Interviewer: Which two chains are we discussing?

Designer: The target is a DUF4265 domain-containing protein from Micromonosporaceae, possibly just one domain of it. The binder is a nanobody, numbered sequentially along the chain shown.

Target sequence: MHYVHVEAVRWIDEDWPGWVEVHLNEADGTVVSLIDKVPVFDDADRLAPGVEFPVGLEFPCDVLEWARDQVGNRLAVIRLHFSVEDENGRTIFTVGASTLTSRP

Starting nanobody sequence: EVQLVESGGGLVQPGGSLRLSCAASDYTSLIDITGWYRQAPGKGREFVAAILWFGKTLYADSVKGRFTISRDNSKNTVYLQMNSLRAEDTAVYYCAAVLRGEIGKVYWGQGTQVTVSS

This is the structural model for those sequences.
């Protein structure tokens, strides 16, 4: 299972279930804004009331393709799990491979 | 607008069990989270349990190991199995639902009474 590093950056609404804005960095420097409910992003109780932002999170994704940029840095085209989308409905992003981790 | 109907409440002795049901009537394909809150007289609403559309479950610490939330998609119904009930579980239990795309909006049912008493 692959995970992409993202950061929760602010509360949208603190009332249950909680809504947060989460940032995902694309390889080209684009900062993607994802807004969804806390339980979608948070498996480890990292997003509790009173937490200081930013909060690093590992979010599950599928790697669709591996690539390299012109300098030779590894890139991945990923699809986010659970239908999480940016403001334009995108679920597929290109990220640096260094932002990914794997778990058994 | 989604309509939630709770059922299954009642009077039970300490250590007993009850199963609550929450049936949704409309917009069921848009429901992201269904959960349970409870409210004892003179107190605020307290989170109990929730289930997300992709099957993740959440529980308040006070009910972990005793309560189980589950979903039957064929009936658009979420269940709360309550075992090892205690007097402090006495409350009106409310079903709550959150729809995809409606930031900050929670839909509530009418509530069902659970009373744990000798």
């Amino acid at each position: 299972m692959h995970y992409v590093h993202v950061e929760a950056v602010r509360w949208i609404d603190e009332d249950w279930p909680g809504w947060v804005e989460v940032h995902l960095n694309e390889a080209d420097g684009t900062v993607v804004s994802l807004i969804d409910k806390v339980p979608v992003f948070d498996d480890a109780d990292r997003l509790a009331p009173g937490v200081e932002f930013p909060v690093g999170l590992e979010f599950p994704c599928d790697v669709l393709e591996w690539a390299r940029d012109q300098v030779g840095n590894r890139l991945a085209v990923i699809r986010l799990h659970f239908s999480v989308e940016d403001e334009n409905g995108r679920t597929i992003f290109t990220v640096g491979a260094s932002t990914l981790t794997s778990r058994p | 607008e989604v309509q939630l109907v709770e059922s299954g409440g009642g009077l039970v002795q300490p250590g007993g069990s009850l199963r609550l049901s929450c049936a949704a009537s409309d917009y069921t394909s848009l429901i992201d989270i269904t959960g349970w809150y409870r409210q004892a007289p003179g107190k605020g609403r307290e989170f109990v349990a929730a289930i997300l559309w992709f099957g993740k479950t959440l529980y308040a610490d006070s009910v972990k190991g005793r309560f189980t939330i589950s979903r039957d998609n064929s009936k658009n119904t979420v269940y709360l199995q309550m075992n090892s009930l205690r007097a402090e579980d006495t409350a009106v239990y409310y079903c709550a639902a959150v729809l995809r795309g409606e930031i900050g909006k929670v839909y509530w049912g009418q509530g069902t009474q659970v009373t744990v008493s000798s």

Interviewer: Where does the nanobody sit?

Designer: On a patch of the target where greasy and acidic residues lie close together. W16, P17 and W19 form one side, K37 sits centrally, and P39 and V40 lead into an acidic loop, D42 to D45. F82 is at another edge. All of this, contacts and outcomes alike, comes from computer-predicted structures scored at the interface, not from measurements.

Interviewer: The first step combines two CDR2 mutations, F54L and L58V. What happens?

Designer: The pair is predicted to destabilize the complex severely, so the starting design remains the baseline. There, F54 packs against the target's V40 and F82, and L58 against P39. The variant has no reliably placed interface to compare. Losing the aromatic ring at 54 may matter, but the step can't separate the two mutations.

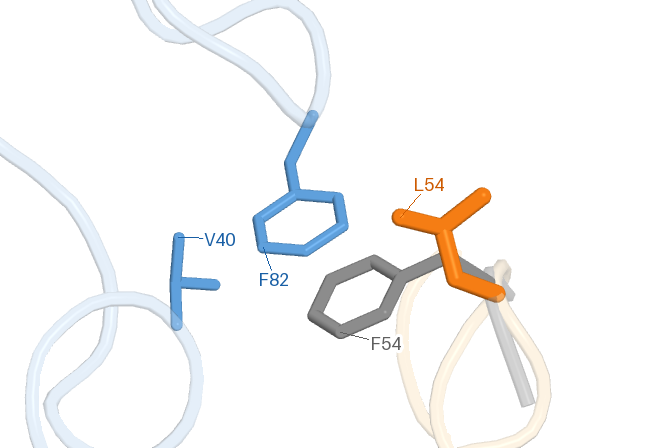
The mutation F54L laid onto the baseline's pose, with the old side chain gray, the new one orange and the target's V40 and F82 blue. The close-ups each come from a single predicted structure, whose polar contacts are dashed; the text counts only contacts that most of the models share.

Interviewer: Next is I33V, alone, in CDR1. Does a slightly smaller side chain change much?

Designer: It scores below the baseline, which stays unchanged. I33 touches the target's W16, P17 and K37; V33 keeps W16 and K37 but loses P17. The likely reason is size: valine is one carbon shorter and fills less of this greasy contact.

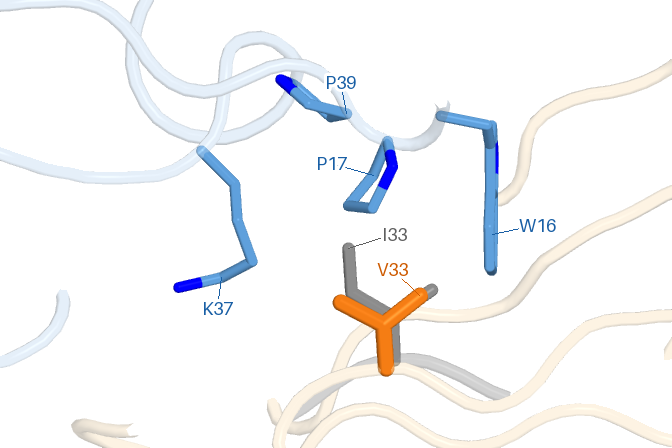
The mutation I33V beside the target's W16, P17, K37 and P39.

Interviewer: Then F54Q, with nothing else altered?

Designer: It is expected to reduce affinity drastically, and it is dropped. F54 sits against V40 and F82 of the target, both hydrophobic. Glutamine is polar and has no ring, which probably suits them poorly; the prediction no longer settles on a binding pose. Here the loss belongs to position 54 alone.

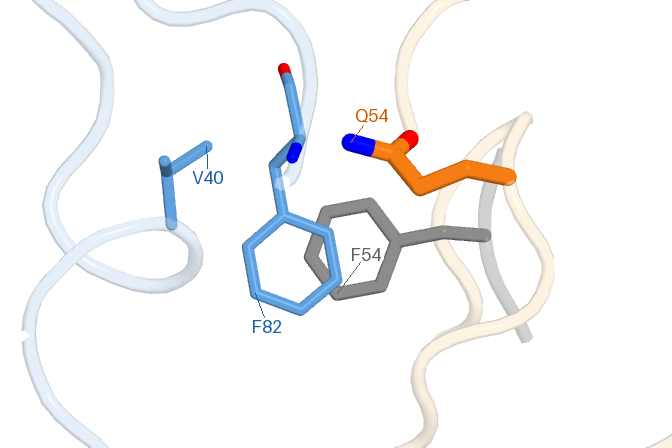
The mutation F54Q near the target's V40 and F82.

Interviewer: K56R swaps one positive charge for another in CDR2. Does that matter?

Designer: It is predicted to strengthen binding, and R56 enters the baseline. K56's side chain hydrogen-bonds to the backbone of the target's P39 and D42 and forms a salt bridge with D43. R56 bonds to the backbone of P39 and V40 and packs on D43. I33 also gains contact with P39. Arginine's larger charged group plausibly suits this acidic edge, though the modelled salt bridge is absent from this prediction.

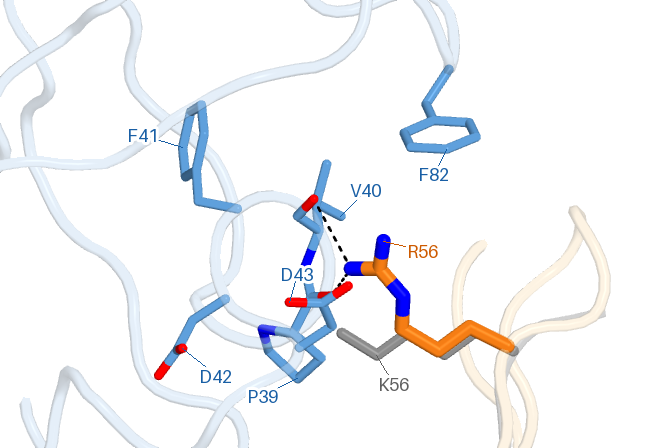
The mutation K56R around the target's P39, V40, F41, D42, D43 and F82.

Interviewer: Now four mutations together: D32Q, G35P, W53H and R100P.

Designer: The set scores far below the baseline and is rejected. Before it, D32 forms a salt bridge with the target's K37, despite the like charge of nearby D36, and W53 packs on F82. G35 and R100 make only marginal contact. Afterwards no pose is dependable. Glutamine's lack of charge would remove the D32–K37 salt bridge, but blame can't be divided among the four.

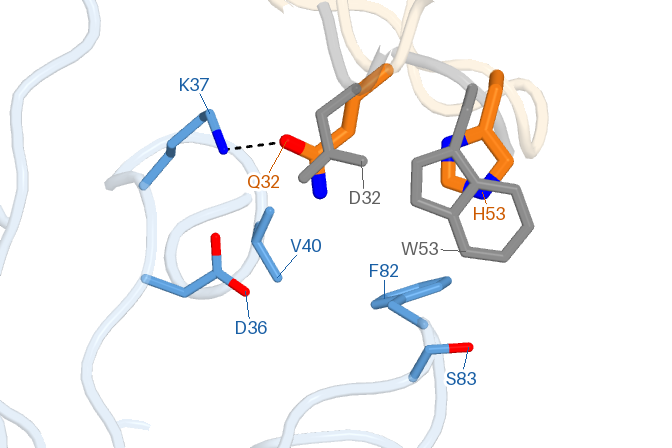
The mutations D32Q and W53H near the target's D36, K37, V40, F82 and S83.

Interviewer: G35I puts a bulky side chain where there was none. How does it fare alone?

Designer: It is predicted to weaken binding, so G35 stays. I35 does pack on the target's W16, which G35 hardly reaches. But I33 loses W16 and P39, and Y37 loses W16. The added bulk probably displaces neighbours, costing more contact than it brings.

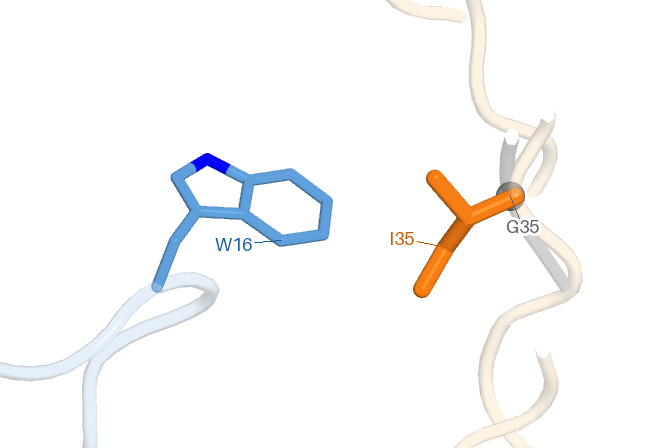
The mutation G35I beside the target's W16.

Interviewer: What about F54L with G104K?

Designer: The double mutant is predicted to destabilize the complex badly, leaving the baseline as it was. F54 is again the residue against V40 and F82, while G104, in CDR3, lies at the margin of the target's D13 and W19. The new pose is unreliable. Leucine again lacks the aromatic ring, a possible cause, but G104K may contribute too.

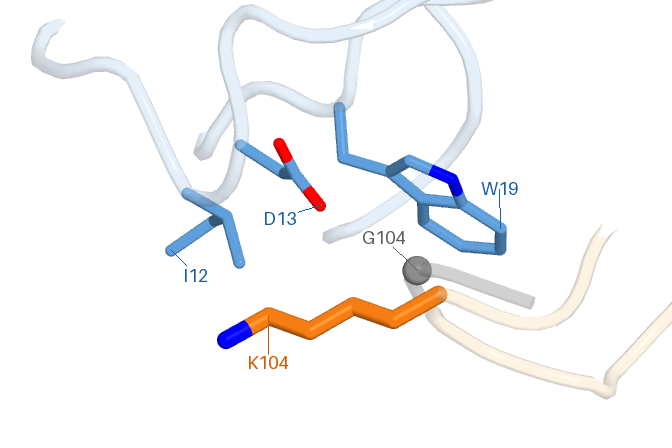
The mutation G104K near the target's I12, D13 and W19.

Interviewer: And R56M together with R100N?

Designer: Expected affinity falls heavily, and neither mutation is kept. R56 loses its hydrogen bonds to the backbone of P39 and V40 and its packing on D43; M56 only grazes P39. I33 also loses P39, and F54 loses V40. Methionine has no charge to offer an acidic loop, a reasonable explanation. R100 has little contact to lose, and N100 makes no lasting one, but the pair was never split.

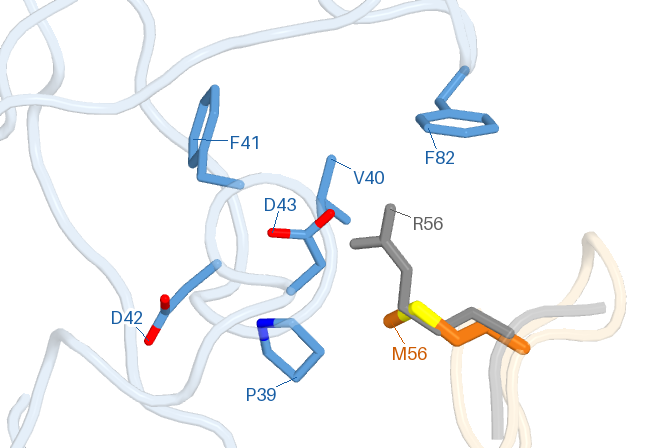
The mutation R56M around the target's P39, V40, F41, D42, D43 and F82.

Interviewer: The next pair is F54I and V98D, one in CDR2 and one in CDR3.

Designer: It scores far below the baseline and goes no further. V98 packs on the target's W16, P17, W19 and K37, and F54 on V40 and F82. Neither replacement has a trustworthy placement. Aspartate's charge is probably a poor match for the largely greasy pocket around V98, but the two mutations share the result.

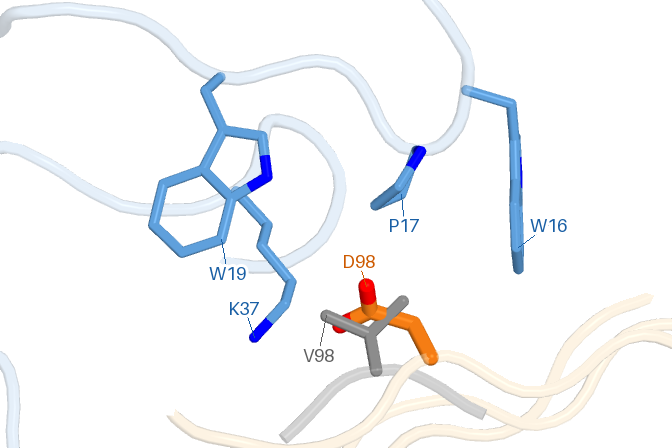
The mutation V98D among the target's W16, P17, W19 and K37.

Interviewer: Four again: L58K, R100K, G101K and G104S.

Designer: Together they are predicted to stabilize the complex, and all four join the baseline. L58 packs only on P39. K58 keeps that contact, adds D43, hydrogen-bonds to the backbone of D42 and D43, and forms a salt bridge with D45. K101 gains a salt bridge with E85, S104 a hydrogen bond to D13, and K100 a bond from its own backbone to K37. Positive charge facing acidic residues is the likely theme, but no single mutation earns the credit.

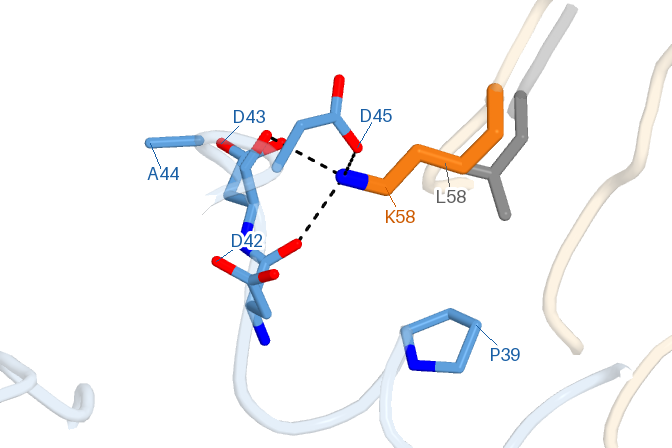
The mutation L58K beside the target's P39, D42, D43, A44 and D45.

Interviewer: Then G35K with V98T?

Designer: The pair is predicted to weaken binding greatly, and the baseline holds. V98 loses a purely hydrophobic side chain for one with a hydroxyl, in a spot lined by W16, P17, W19 and K37. K35 brings a positive charge close to W16. Either could be unfavorable, and with no settled pose the contacts can't say which.

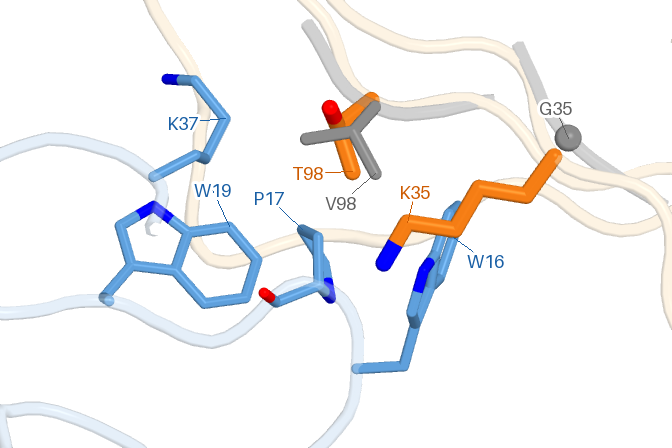
The mutations V98T and G35K laid onto the baseline's pose, with the target's W16, P17, W19 and K37.

Interviewer: F54V, R56V, E102M and I103F come as one step. The result?

Designer: A large predicted loss of stability, so none is carried forward. In the baseline, F54 covers V40 and F82, R56 now has a salt bridge with D43 as well as its backbone hydrogen bonds, and I103 packs on W19. E102 only brushes W19. Valine at 56 can't supply the charge, a plausible part of the failure, but four mutations are entangled and the pose is lost.

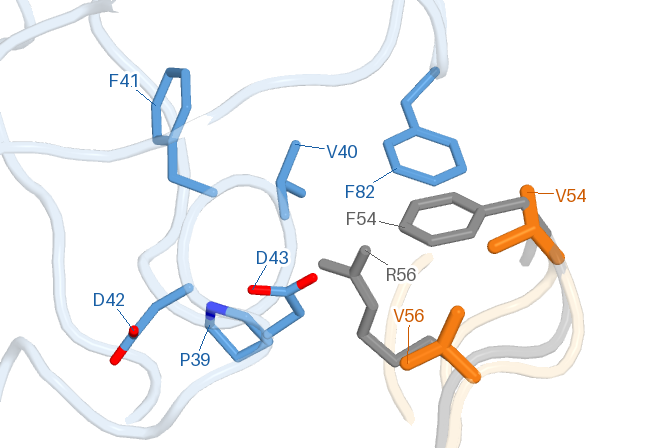
The mutations R56V and F54V around the target's P39, V40, F41, D42, D43 and F82.

Interviewer: Back to CDR1, with I33M alone.

Designer: M33 scores below I33, and isoleucine remains. Methionine still packs on the target's W16, P17 and P39 but loses K37. It is longer and unbranched, so it may simply fill the space less well.

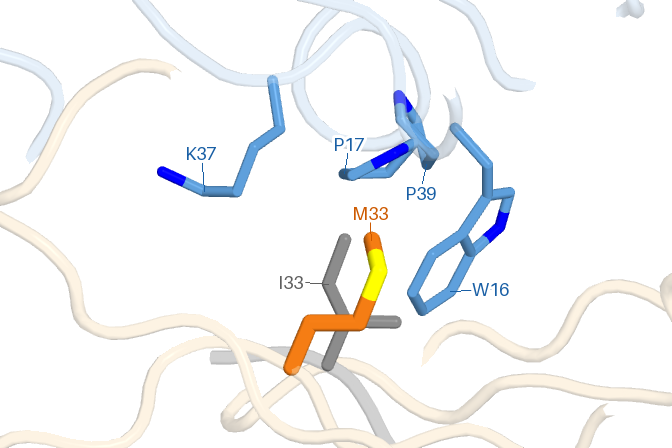
The mutation I33M beside the target's W16, P17, K37 and P39.

Interviewer: Four CDR3 mutations now: A96F, K101N, I103T and V106P.

Designer: They are expected to reduce affinity sharply, and the baseline keeps its CDR3. F96 and P106 still pack on W16, and T103 stays on W19, even adding a hydrogen bond from its backbone. But N101 loses the salt bridge with E85, V98 loses W19, and S104 loses D13. Asparagine's missing charge accounts for the first loss; the rest can't be assigned to one mutation.

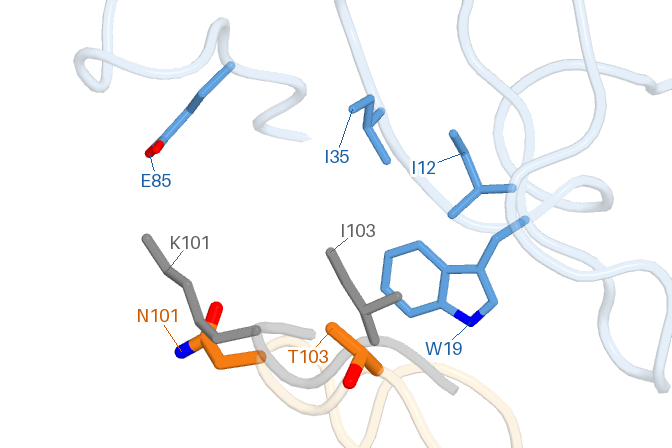
The mutations I103T and K101N near the target's I12, W19, I35 and E85.

Interviewer: How about D32P with K105R?

Designer: This pair also scores far below the baseline, which is unchanged. D32 has the salt bridge with the target's K37, and proline, being uncharged, can't replace it. K105 hardly meets W19, so its part is unclear, and no firm pose remains to examine.

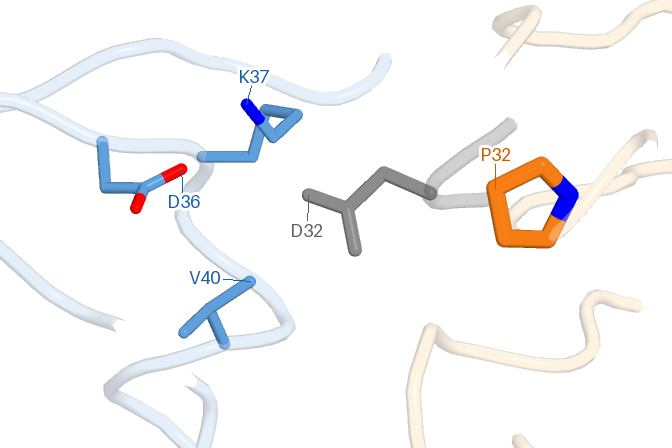
The mutation D32P laid onto the baseline's pose, with the target's D36, K37 and V40.

Interviewer: G35I returns, now with V106I.

Designer: This time binding is predicted to strengthen, and both mutations enter the baseline. I35 packs on W16 and P17. I33 gives up those two residues, but A50 and K58 now pack on W16, and Y37 trades its packing there for a hydrogen bond to W16's backbone. I106 has only light contact. The extra greasy surface at 35 probably helps near W16, but G35I alone failed in an earlier baseline, so its value seems to depend on its surroundings. Whether V106I or the other changes made the difference is unresolved.

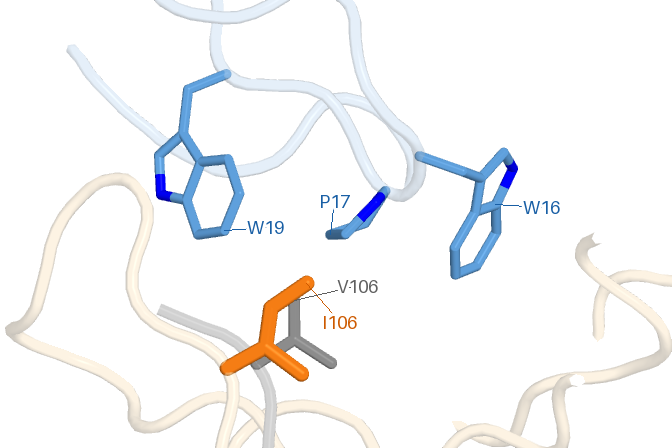
The mutation V106I near the target's W16, P17 and W19.

Interviewer: And K58R with S104N?

Designer: The pair is predicted to destabilize the complex strongly, so K58 and S104 stay. R58 keeps the salt bridge with D45 and a hydrogen bond to D42's backbone, but loses the bond to D43's backbone and its packing on W16 and P39. N104 loses the hydrogen bond to D13, and E102's backbone loses W19. Charge is conserved at 58, so charge alone can't explain the drop; arginine's different size and shape may contribute.

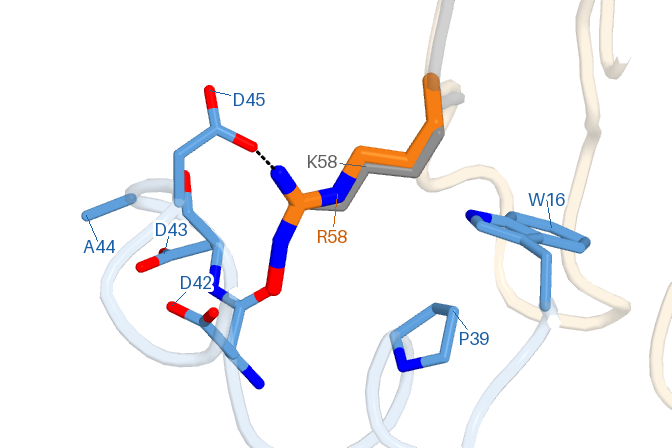
The mutation K58R around the target's W16, P39, D42, D43, A44 and D45.

Interviewer: So which design ends up on top?

Designer: The one carrying G35I, K56R, L58K, R100K, G101K, G104S and V106I. It is predicted to bind far better than the starting nanobody, with a confidently modelled interface. Whether it binds in reality is unknown.

Final nanobody sequence: EVQLVESGGGLVQPGGSLRLSCAASDYTSLIDITIWYRQAPGKGREFVAAILWFGRTKYADSVKGRFTISRDNSKNTVYLQMNSLRAEDTAVYYCAAVLKKEISKIYWGQGTQVTVSS

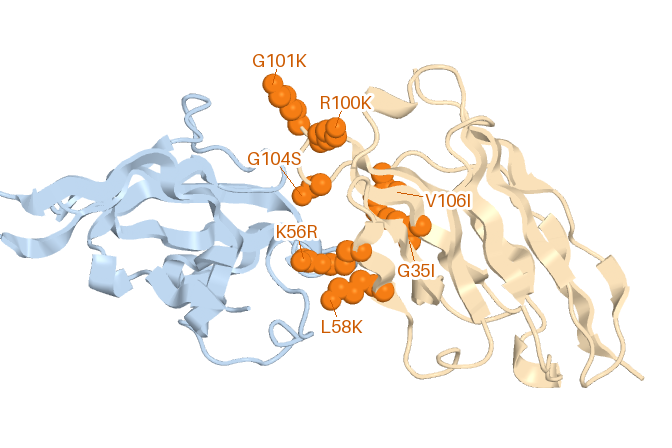
The whole final complex, with the target pale blue, the binder pale orange, and the side chains that differ from the start shown as orange spheres.

Interviewer: What does this target want from a binder?

Designer: The predictions favor three things. First, positive charge facing the acidic loop: arginine at 56, near D43, and lysine at 58, reaching D45. Uncharged replacements at 56 did badly, though always in company, and arginine at 58 fell short alongside S104N.

Second, well-fitted hydrophobic side chains. F54 should stay aromatic: glutamine failed alone, and leucine, isoleucine and valine failed in combinations. I33 is preferred over valine and methionine, each tested singly. V98 belongs among W16, P17, W19 and K37; aspartate and threonine there both came with poor results, but never alone. Isoleucine at 35 is favored only in the later context.

Third, small matched polar contacts: D32 with K37, and S104 with D13. Their replacements were tested only in groups, so that advice is more tentative. Avoid stripping charge from the acidic side, putting polar groups into the greasy contacts, or assuming that a mutation behaves the same in every baseline.